Scientist: The target is a putative transcriptional regulator, possibly just one domain of it: MARNIKADTSLNISKLIEYKKLSSDAEFARFVGVSPALVSRWRKRNSYDIDKIVDAFPEVSIPWLLSGEGEMLKADAPIAQTSPENSARPLVSSDRDWVEIPLVPHRAKAGALSGFGDPCWEEDKQTMPVLIDKRLKGDYLLFEVSGDSMDDGTSTAFLDGDVLLCRVLPKSDWQYGIKRRRDTYCVVATEAEGIVLKEVVNHDKATNEITCHSLNSQYKDYSVKLDDVQGIFYVEELIKRRF

The starting design is a 76-residue minibinder: SSMQELLIRLYKVIAVQLKKKPDERSKELGKRQIEILTRAEKAKTKEEKEELRKEMKAANKEVAKNEKEKEKEAKQ

Co-folded model of the target and the binder:
């Protein structure tokens, strides 16, 4: 039987998980500072990034990582740490990960449609990294607030220039009602009003209309038929505000 | 639908807002952008997409130029 000189990376990952008393590939990915998808690819391709593993496990032998032979720990490692809280921790929490999220430009800016210039309209689109709870599912976009229609002068106002993380509400889900929270803040895209931030205060199932409310009392409520709506996005988080 | 299709629809909403301007040049520029985006929804080949990308870049430059000219006129 020919001896395999290259390490079995799946086996080595499992040994590192056991050594550090981690409970899953996801915890290993968090400890190393990589995505769980990358760890899955490492196992499938029998190849990992030695530098990233050594950064997280400075006591682990590089020859062992490369070949699977010999001792896992360096011969001169002074003290093996047995608890995750006693080692250098990644800056990212175990429940969150950095994700590049597209930023939809708002009207009135020069070059507002420049995102259309990529070969596939999505490869060169403007994105921002956002720290996302990995347990949440769905598609996300970032929207910049324009104007003062949602500025009611209180601590809960939305201000011009705010960048909001929003979740796409798929059209197939609109039948179950748009107003699903006490305060249902949405980005609503229509040809009549553009892409605007509003509070949805009602969804009339008989007419299939939603009523959009501005927190700034100088702006009037209006209703729109969902057939005329191009997209609805629930506001999930304020990501950025400039002073 | 895919994120690409959603983004194209959102960009069409923006282009329609540009078409609503009261002056004829802004309306013409908005109509041009809407035409390009309508063709982009149907484009299937890399050649079609590349040509539309070039057309949109040119259209966006004309929109930016027009917006600057209008700002200058508004300031006197």
């Amino acid at each position: 039987m020919a001896r395999n000189i290259k390490a079995d990376t799946s086996l080595n990952i499992s040994k590192l998980i056991e050594y550090k008393k981690l409970s899953s590939d996801a915890e290993f990915a968090r400890f190393v500072g990589v995505s769980p998808a990358l760890v899955s690819r490492w196992r499938k391709r029998n190849s990992y990034d030695i530098d990233k593993i050594v950064d997280a496990f400075p006591e682990v032998s590089i020859p062992w990582l490369l070949s699977g032979e010999g001792e896992m720990l360096k011969a001169d490692a002074p003290i093996a740490q047995t608890s995750p809280e006693n080692s250098a921790r990644p800056l990212v929490s175990s429940d969150r990960d950095w994700v590049e999220i597209p930023l939809v430009p708002h009207r009135a800016k020069a070059g507002a449609l420049s995102g259309f210039g990529d070969p596939c309209w999505e490869e060169d689109k403007q994105t921002m990294p956002v720290l996302i709870d990995k347990r949440l599912k769905g598609d996300y976009l970032l929207f910049e607030v324009s104007g003062d229609s949602m500025d009611d002068g209180t601590s809960t106002a939305f201000l011009d220039g705010d960048v909001l993380l929003c979740r796409v509400l798929p059209k197939s889900d609109w039948q179950y009602g748009i107003k699903r929270r006490r305060d249902t803040y949405c980005v609503v895209a229509t040809e009549a009003e553009g892409i605007v931030l509003k509070e949805v205060v009602n969804h009339d199932k008989a007419t299939n209309e939603i009523t959009c409310h501005s927190l700034n009392s100088q702006y009037k409520d209006y209703s729109v038929k969902l057939d005329d709506v191009q997209g609805i996005f629930y506001v999930e988080e304020l990501i950025k505000r400039r002073f | 639908s895919s994120m690409q299709e959603l983004l194209i629809r959102l960009y069409k909403v923006i282009a329609v807002q540009l078409k609503k301007k009261p002056d004829e040049r802004s309306k013409e520029l908005g109509k041009r952008q809407i035409e390009i985006l309508t063709r982009a929804e149907k484009a299937k080949t890399k050649e079609e997409k590349e040509e539309l990308r070039k057309e949109m870049k040119a259209a966006n430059k004309e929109v930016a130029k027009n917006e600057k000219e209008k700002e200058k006129e508004a300031k006197q």

How does it sit?

Colleague: The binder's helix 1 lays Leu6, Leu7, Leu10, Val13 and Ile14 across a largely hydrophobic target surface that includes Leu141, Phe143, Ile195 and Phe233. Helices 2 and 3 meet the target between Leu113 and Trp121. All structures and outcomes here are computed, with nothing measured in a lab.

Scientist: What is the expected outcome of V13S?

Colleague: Binding is likely far weaker than in the starting design. The binder's Val13 packs against the target's Thr190, Gly194, Ile195 and Gln230, and the mutant cannot be placed reliably. Serine is smaller and polar, so it probably leaves that patch poorly filled.

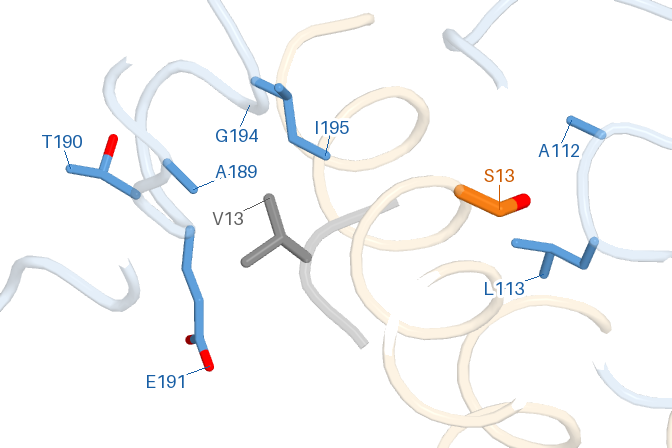
V13S overlaid on the earlier pose near the target's Thr190, Gly194 and Ile195, with the old side chain gray, the new one orange and target residues blue. Only one of the repeated predictions is pictured each time, with dashes for its possible hydrogen bonds; the text follows the consensus of the predictions, so the two can differ.

Scientist: Does Q4E/N60Y give the target a stronger partner?

Colleague: No, a much weaker one is predicted. The binder's Gln4 rests on the target's Glu122, while Asn60 hydrogen-bonds to the backbone of the target's Leu113. The mutant has no dependable pose. Glutamate may repel Glu122 and tyrosine may be too bulky, but their effects cannot be separated.

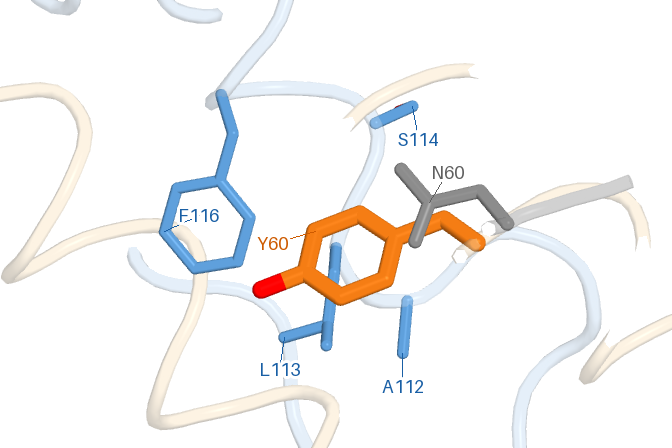
N60Y overlaid on the earlier pose near the target's Leu113, Ser114 and Phe116.

Scientist: Does R9H strengthen the binder's hold?

Colleague: No, predicted binding gets far weaker. Arg9, in the binder's helix 1, only grazes the target's Gln230, yet with histidine no clear binding arrangement emerges. So faint a contact does not explain the loss.

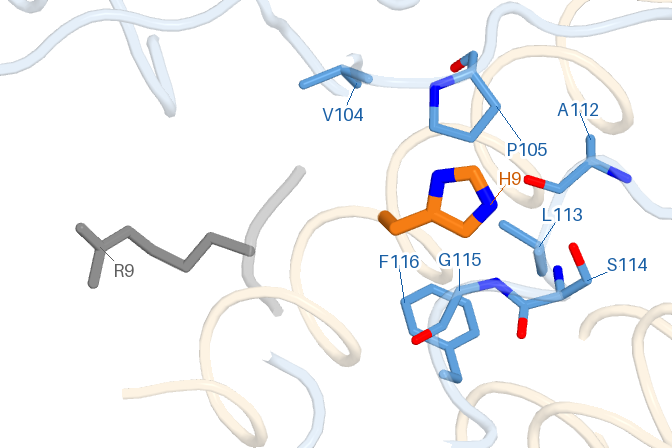
R9H overlaid on the earlier pose near the target's Pro105, Leu113 and Phe116.

Scientist: Does Y11R/R53E damage the interface?

Colleague: Yes, binding likely suffers badly. The binder's Tyr11 lies against the target's Pro105, Leu113 and Phe116. Its Arg53 lines the target's Gly117, Asp118 and Pro119, hydrogen-bonding to the glycine backbone. The mutant's placement is uncertain. A charge on a hydrophobic patch could be responsible, as could an acid beside Asp118.

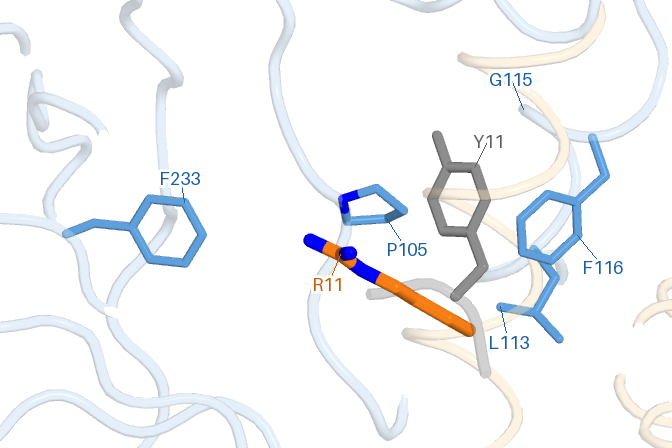
Y11R overlaid on the earlier pose near the target's Pro105, Leu113 and Phe116.

Scientist: What is expected of K65E?

Colleague: Binding likely improves, making this the best design so far. Neither lysine nor glutamate at this helix 3 position touches the target steadily. The pose shifts, parting the binder's Leu7 from the target's Lys125 and its Arg53 from Gly117. Those changes do not explain the gain, so the charge reversal may act indirectly.

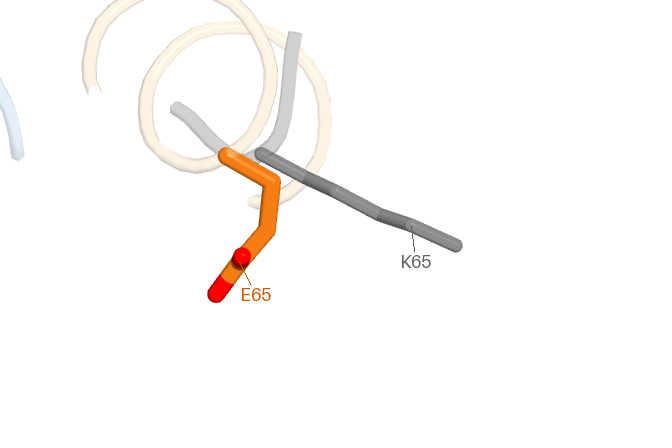
K65E, with no target residue close enough to draw.

Scientist: With K65E kept, does I8V/K20E make a stronger partner?

Colleague: No, a weaker one is predicted. The binder's Ile8 touches the target's Phe116, and Lys20 hydrogen-bonds to the backbone of the target's Glu191 and Ala192. Neither replacement keeps a steady contact, and the shifted binder's Leu10 leaves Phe143. Valine may be too short, and glutamate cannot donate those hydrogen bonds. Either could contribute.

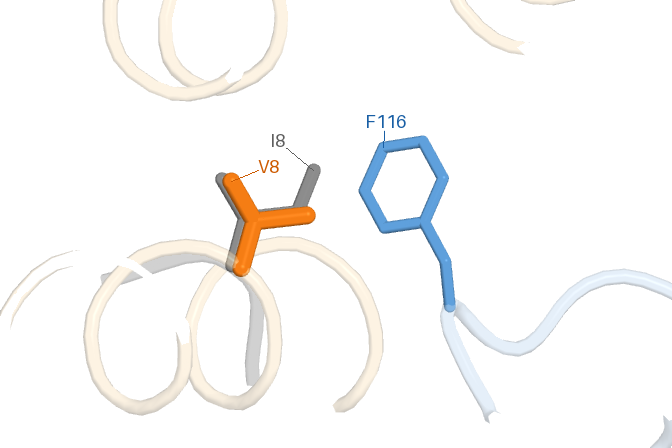
I8V beside the target's Phe116.

Scientist: Does V13I strengthen the hold?

Colleague: No, predicted binding falls far below the best design so far. Valine's packing on the target's Thr190, Gly194, Ile195 and Gln230 gives way to an unreliable pose. Isoleucine is hydrophobic too and just one carbon larger. Together with serine, it suggests a site that needs a close fit in size.

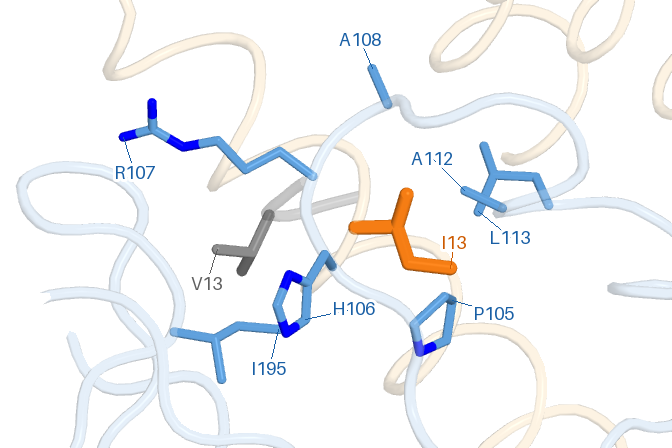
V13I overlaid on the earlier pose near the target's Pro105, Leu113 and Ile195.

Scientist: Does L6F harm the interface?

Colleague: Yes, binding likely suffers greatly. The binder's Leu6 sits against the target's Val168 and Phe233. Phenylalanine keeps both and also reaches Leu141 and Gly231, but the pose shifts and the binder's Leu10 loses the target's Phe143. The ring may gain its contacts by pushing helix 1 out of place.

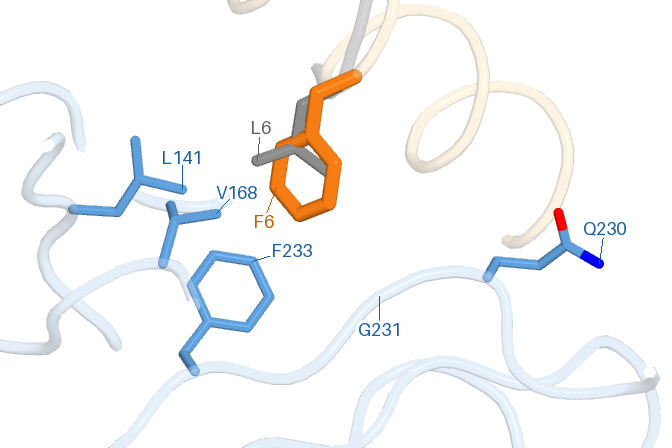
L6F among the target's Leu141, Val168, Gly231 and Phe233.

Scientist: What is the expected outcome of I14W?

Colleague: Binding is likely severely impaired. In the best design so far, the binder's Ile14 nestles against the target's Arg107 and Ile195. Tryptophan yields no trustworthy pose, probably because its double ring is too large for that space.

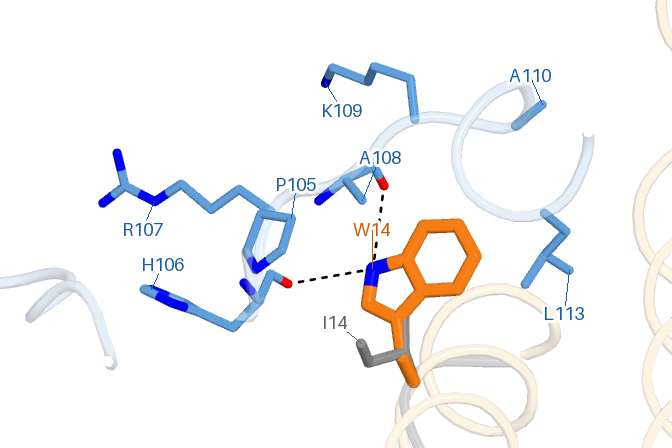
I14W near the target's Pro105, Arg107, Ala108 and Leu113.

Scientist: Does K20F/L37F give the target a stronger partner?

Colleague: No, a far weaker one is expected, with no settled pose. Phenylalanine cannot make the hydrogen bonds from the binder's Lys20 to the target's Glu191 and Ala192 backbone, while Leu37, in helix 2, has no steady contact to lose. Both mutants that replace Lys20 fare worse, which hints that it matters, though neither changes it alone.

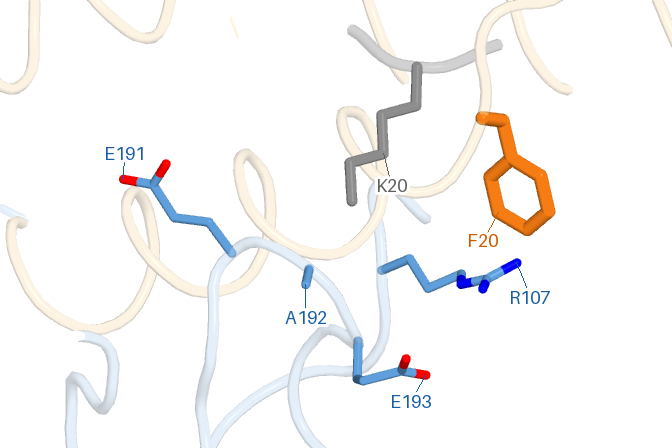
K20F overlaid on the earlier pose near the target's Glu191, Ala192 and Glu193.

Scientist: Does Y11F/L37K tighten the hold?

Colleague: No, predicted binding gets much weaker. The binder's Tyr11 contacts the target's Pro105 and Phe116, whereas phenylalanine meets Leu113 and Trp121 as the pose shifts. The binder's Val13 also loses Ile195. Position 37 has no steady contact before or after. Losing the hydroxyl may reposition the ring, or lysine may disturb the binder's own packing.

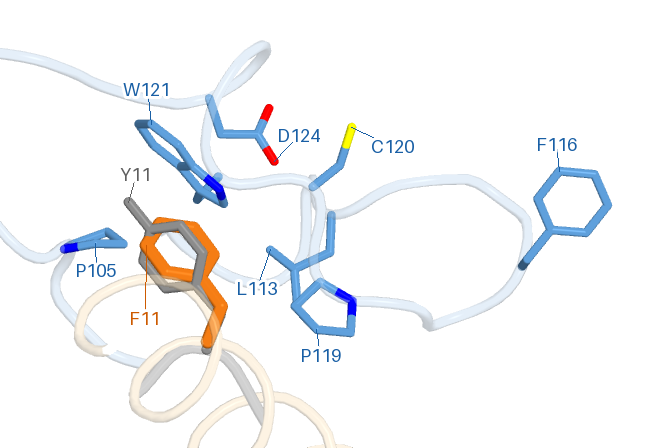
Y11F among the target's Pro105, Leu113, Phe116 and Trp121.

Scientist: Does I14Y damage the interface?

Colleague: Yes, binding likely suffers heavily. The isoleucine lies against the target's Arg107 and Ile195, and with tyrosine the binder cannot be positioned with confidence. As with tryptophan, a large, flat ring seems a poor substitute for a compact, branched side chain.

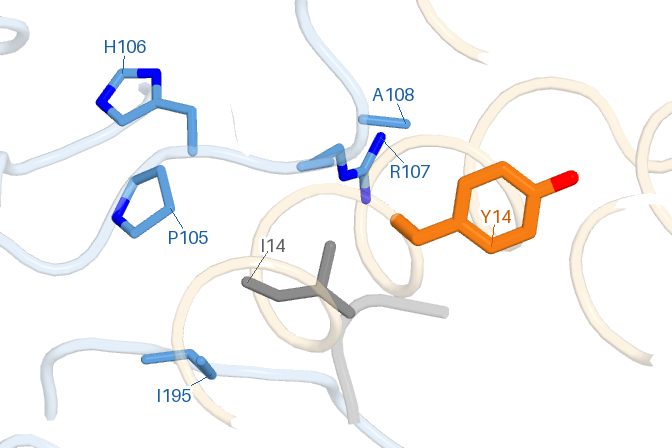
I14Y overlaid on the earlier pose near the target's Pro105, Arg107 and Ile195.

Scientist: What is expected of E5L/Q33L?

Colleague: Binding likely improves, so this becomes the best design so far. The binder's position 5 has no steady target contact either way. Gln33 has none either, and Leu33 just brushes the target's Leu113. As the pose shifts, the binder's Leu7 regains the target's Lys125, Lys49 meets Trp121, and Arg53 forms a salt bridge with Asp124. The benefit may come from this repositioning, and neither leucine can be credited alone.

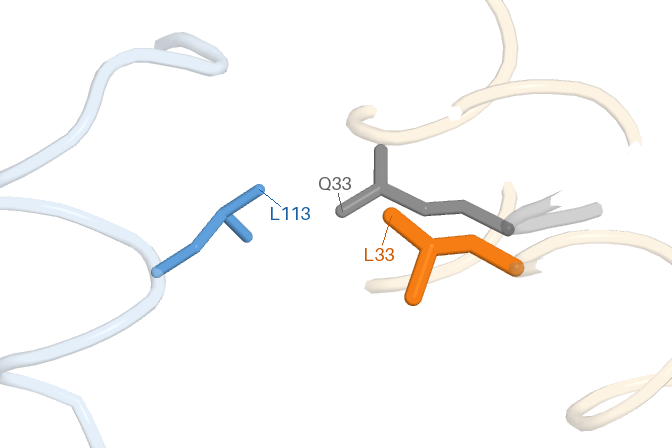
Q33L beside the target's Leu113.

Scientist: Added to that design, does L10Y/K57R make a stronger partner?

Colleague: No, a weaker one is predicted. The binder's Leu10 sits among the target's Val104, Phe143, Ile195 and Phe233. Tyrosine gives up Phe143 but reaches Pro105 and hydrogen-bonds to its backbone. The binder's Lys57 only skims the target's Asp124, while arginine forms a salt bridge there. Elsewhere, the binder's Val13 gains Ala189 and Ile14 gains His106, but Gln4 loses Cys120. The new polar bonds may not repay disturbed hydrophobic packing, though the two replacements are not separated.

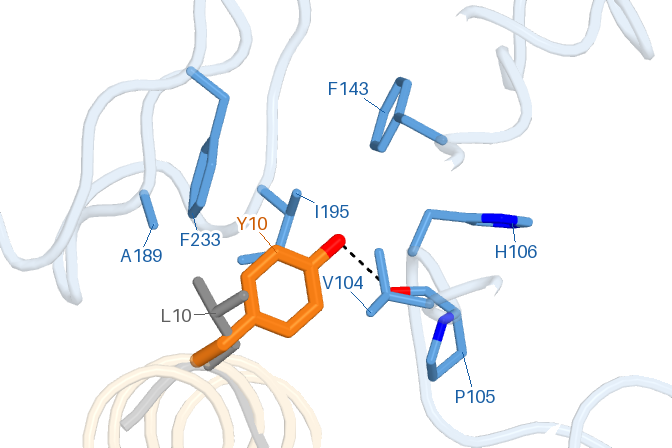
L10Y among the target's Val104, Pro105, Phe143, Ile195 and Phe233.

Scientist: Does M3I strengthen the hold?

Colleague: No, predicted binding stays roughly where it is, and Met3 is kept. This binder residue touches the target's Asp139 and Leu141, whereas isoleucine reaches only Asp139. The binder's Lys49 also loses the target's Trp121, and Glu67 loses Ala110. These contacts seem to be dispensable ones at the rim.

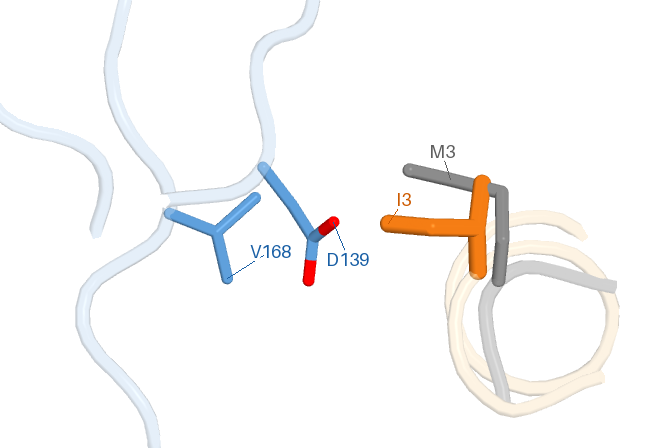
M3I near the target's Asp139 and Val168, with the earlier binder overlaid on the new pose.

Scientist: Which design is best overall?

Colleague: The one carrying E5L/Q33L/K65E, with a confidently modelled interface and far better predicted binding than the start: SSMQLLLIRLYKVIAVQLKKKPDERSKELGKRLIEILTRAEKAKTKEEKEELRKEMKAANKEVAENEKEKEKEAKQ

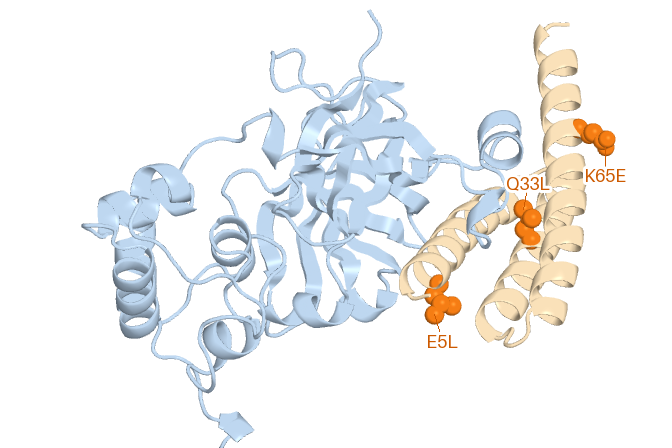
The final complex, with the target pale blue, the binder pale orange and side chains that differ from the start as orange spheres.

Scientist: What does this target want from a binder?

Colleague: The predictions favor closely fitting aliphatic side chains along helix 1: Leu6 against the target's Val168 and Phe233, Val13 against Thr190 and Ile195, and Ile14 against Pro105 and Ile195. On evidence from paired replacements, they also favor Leu10 by the target's Phe143, Tyr11 by Phe116, Lys20 as a hydrogen-bond donor to the Glu191 and Ala192 backbone, and Arg53 near Asp118 and Asp124.

The gains come from positions with little or no direct contact, and position 3 tolerates isoleucine. The predictions argue against aromatic rings at 6 and 14, serine or isoleucine at 13, and histidine at 9, as well as against assuming that extra contacts mean a better fit.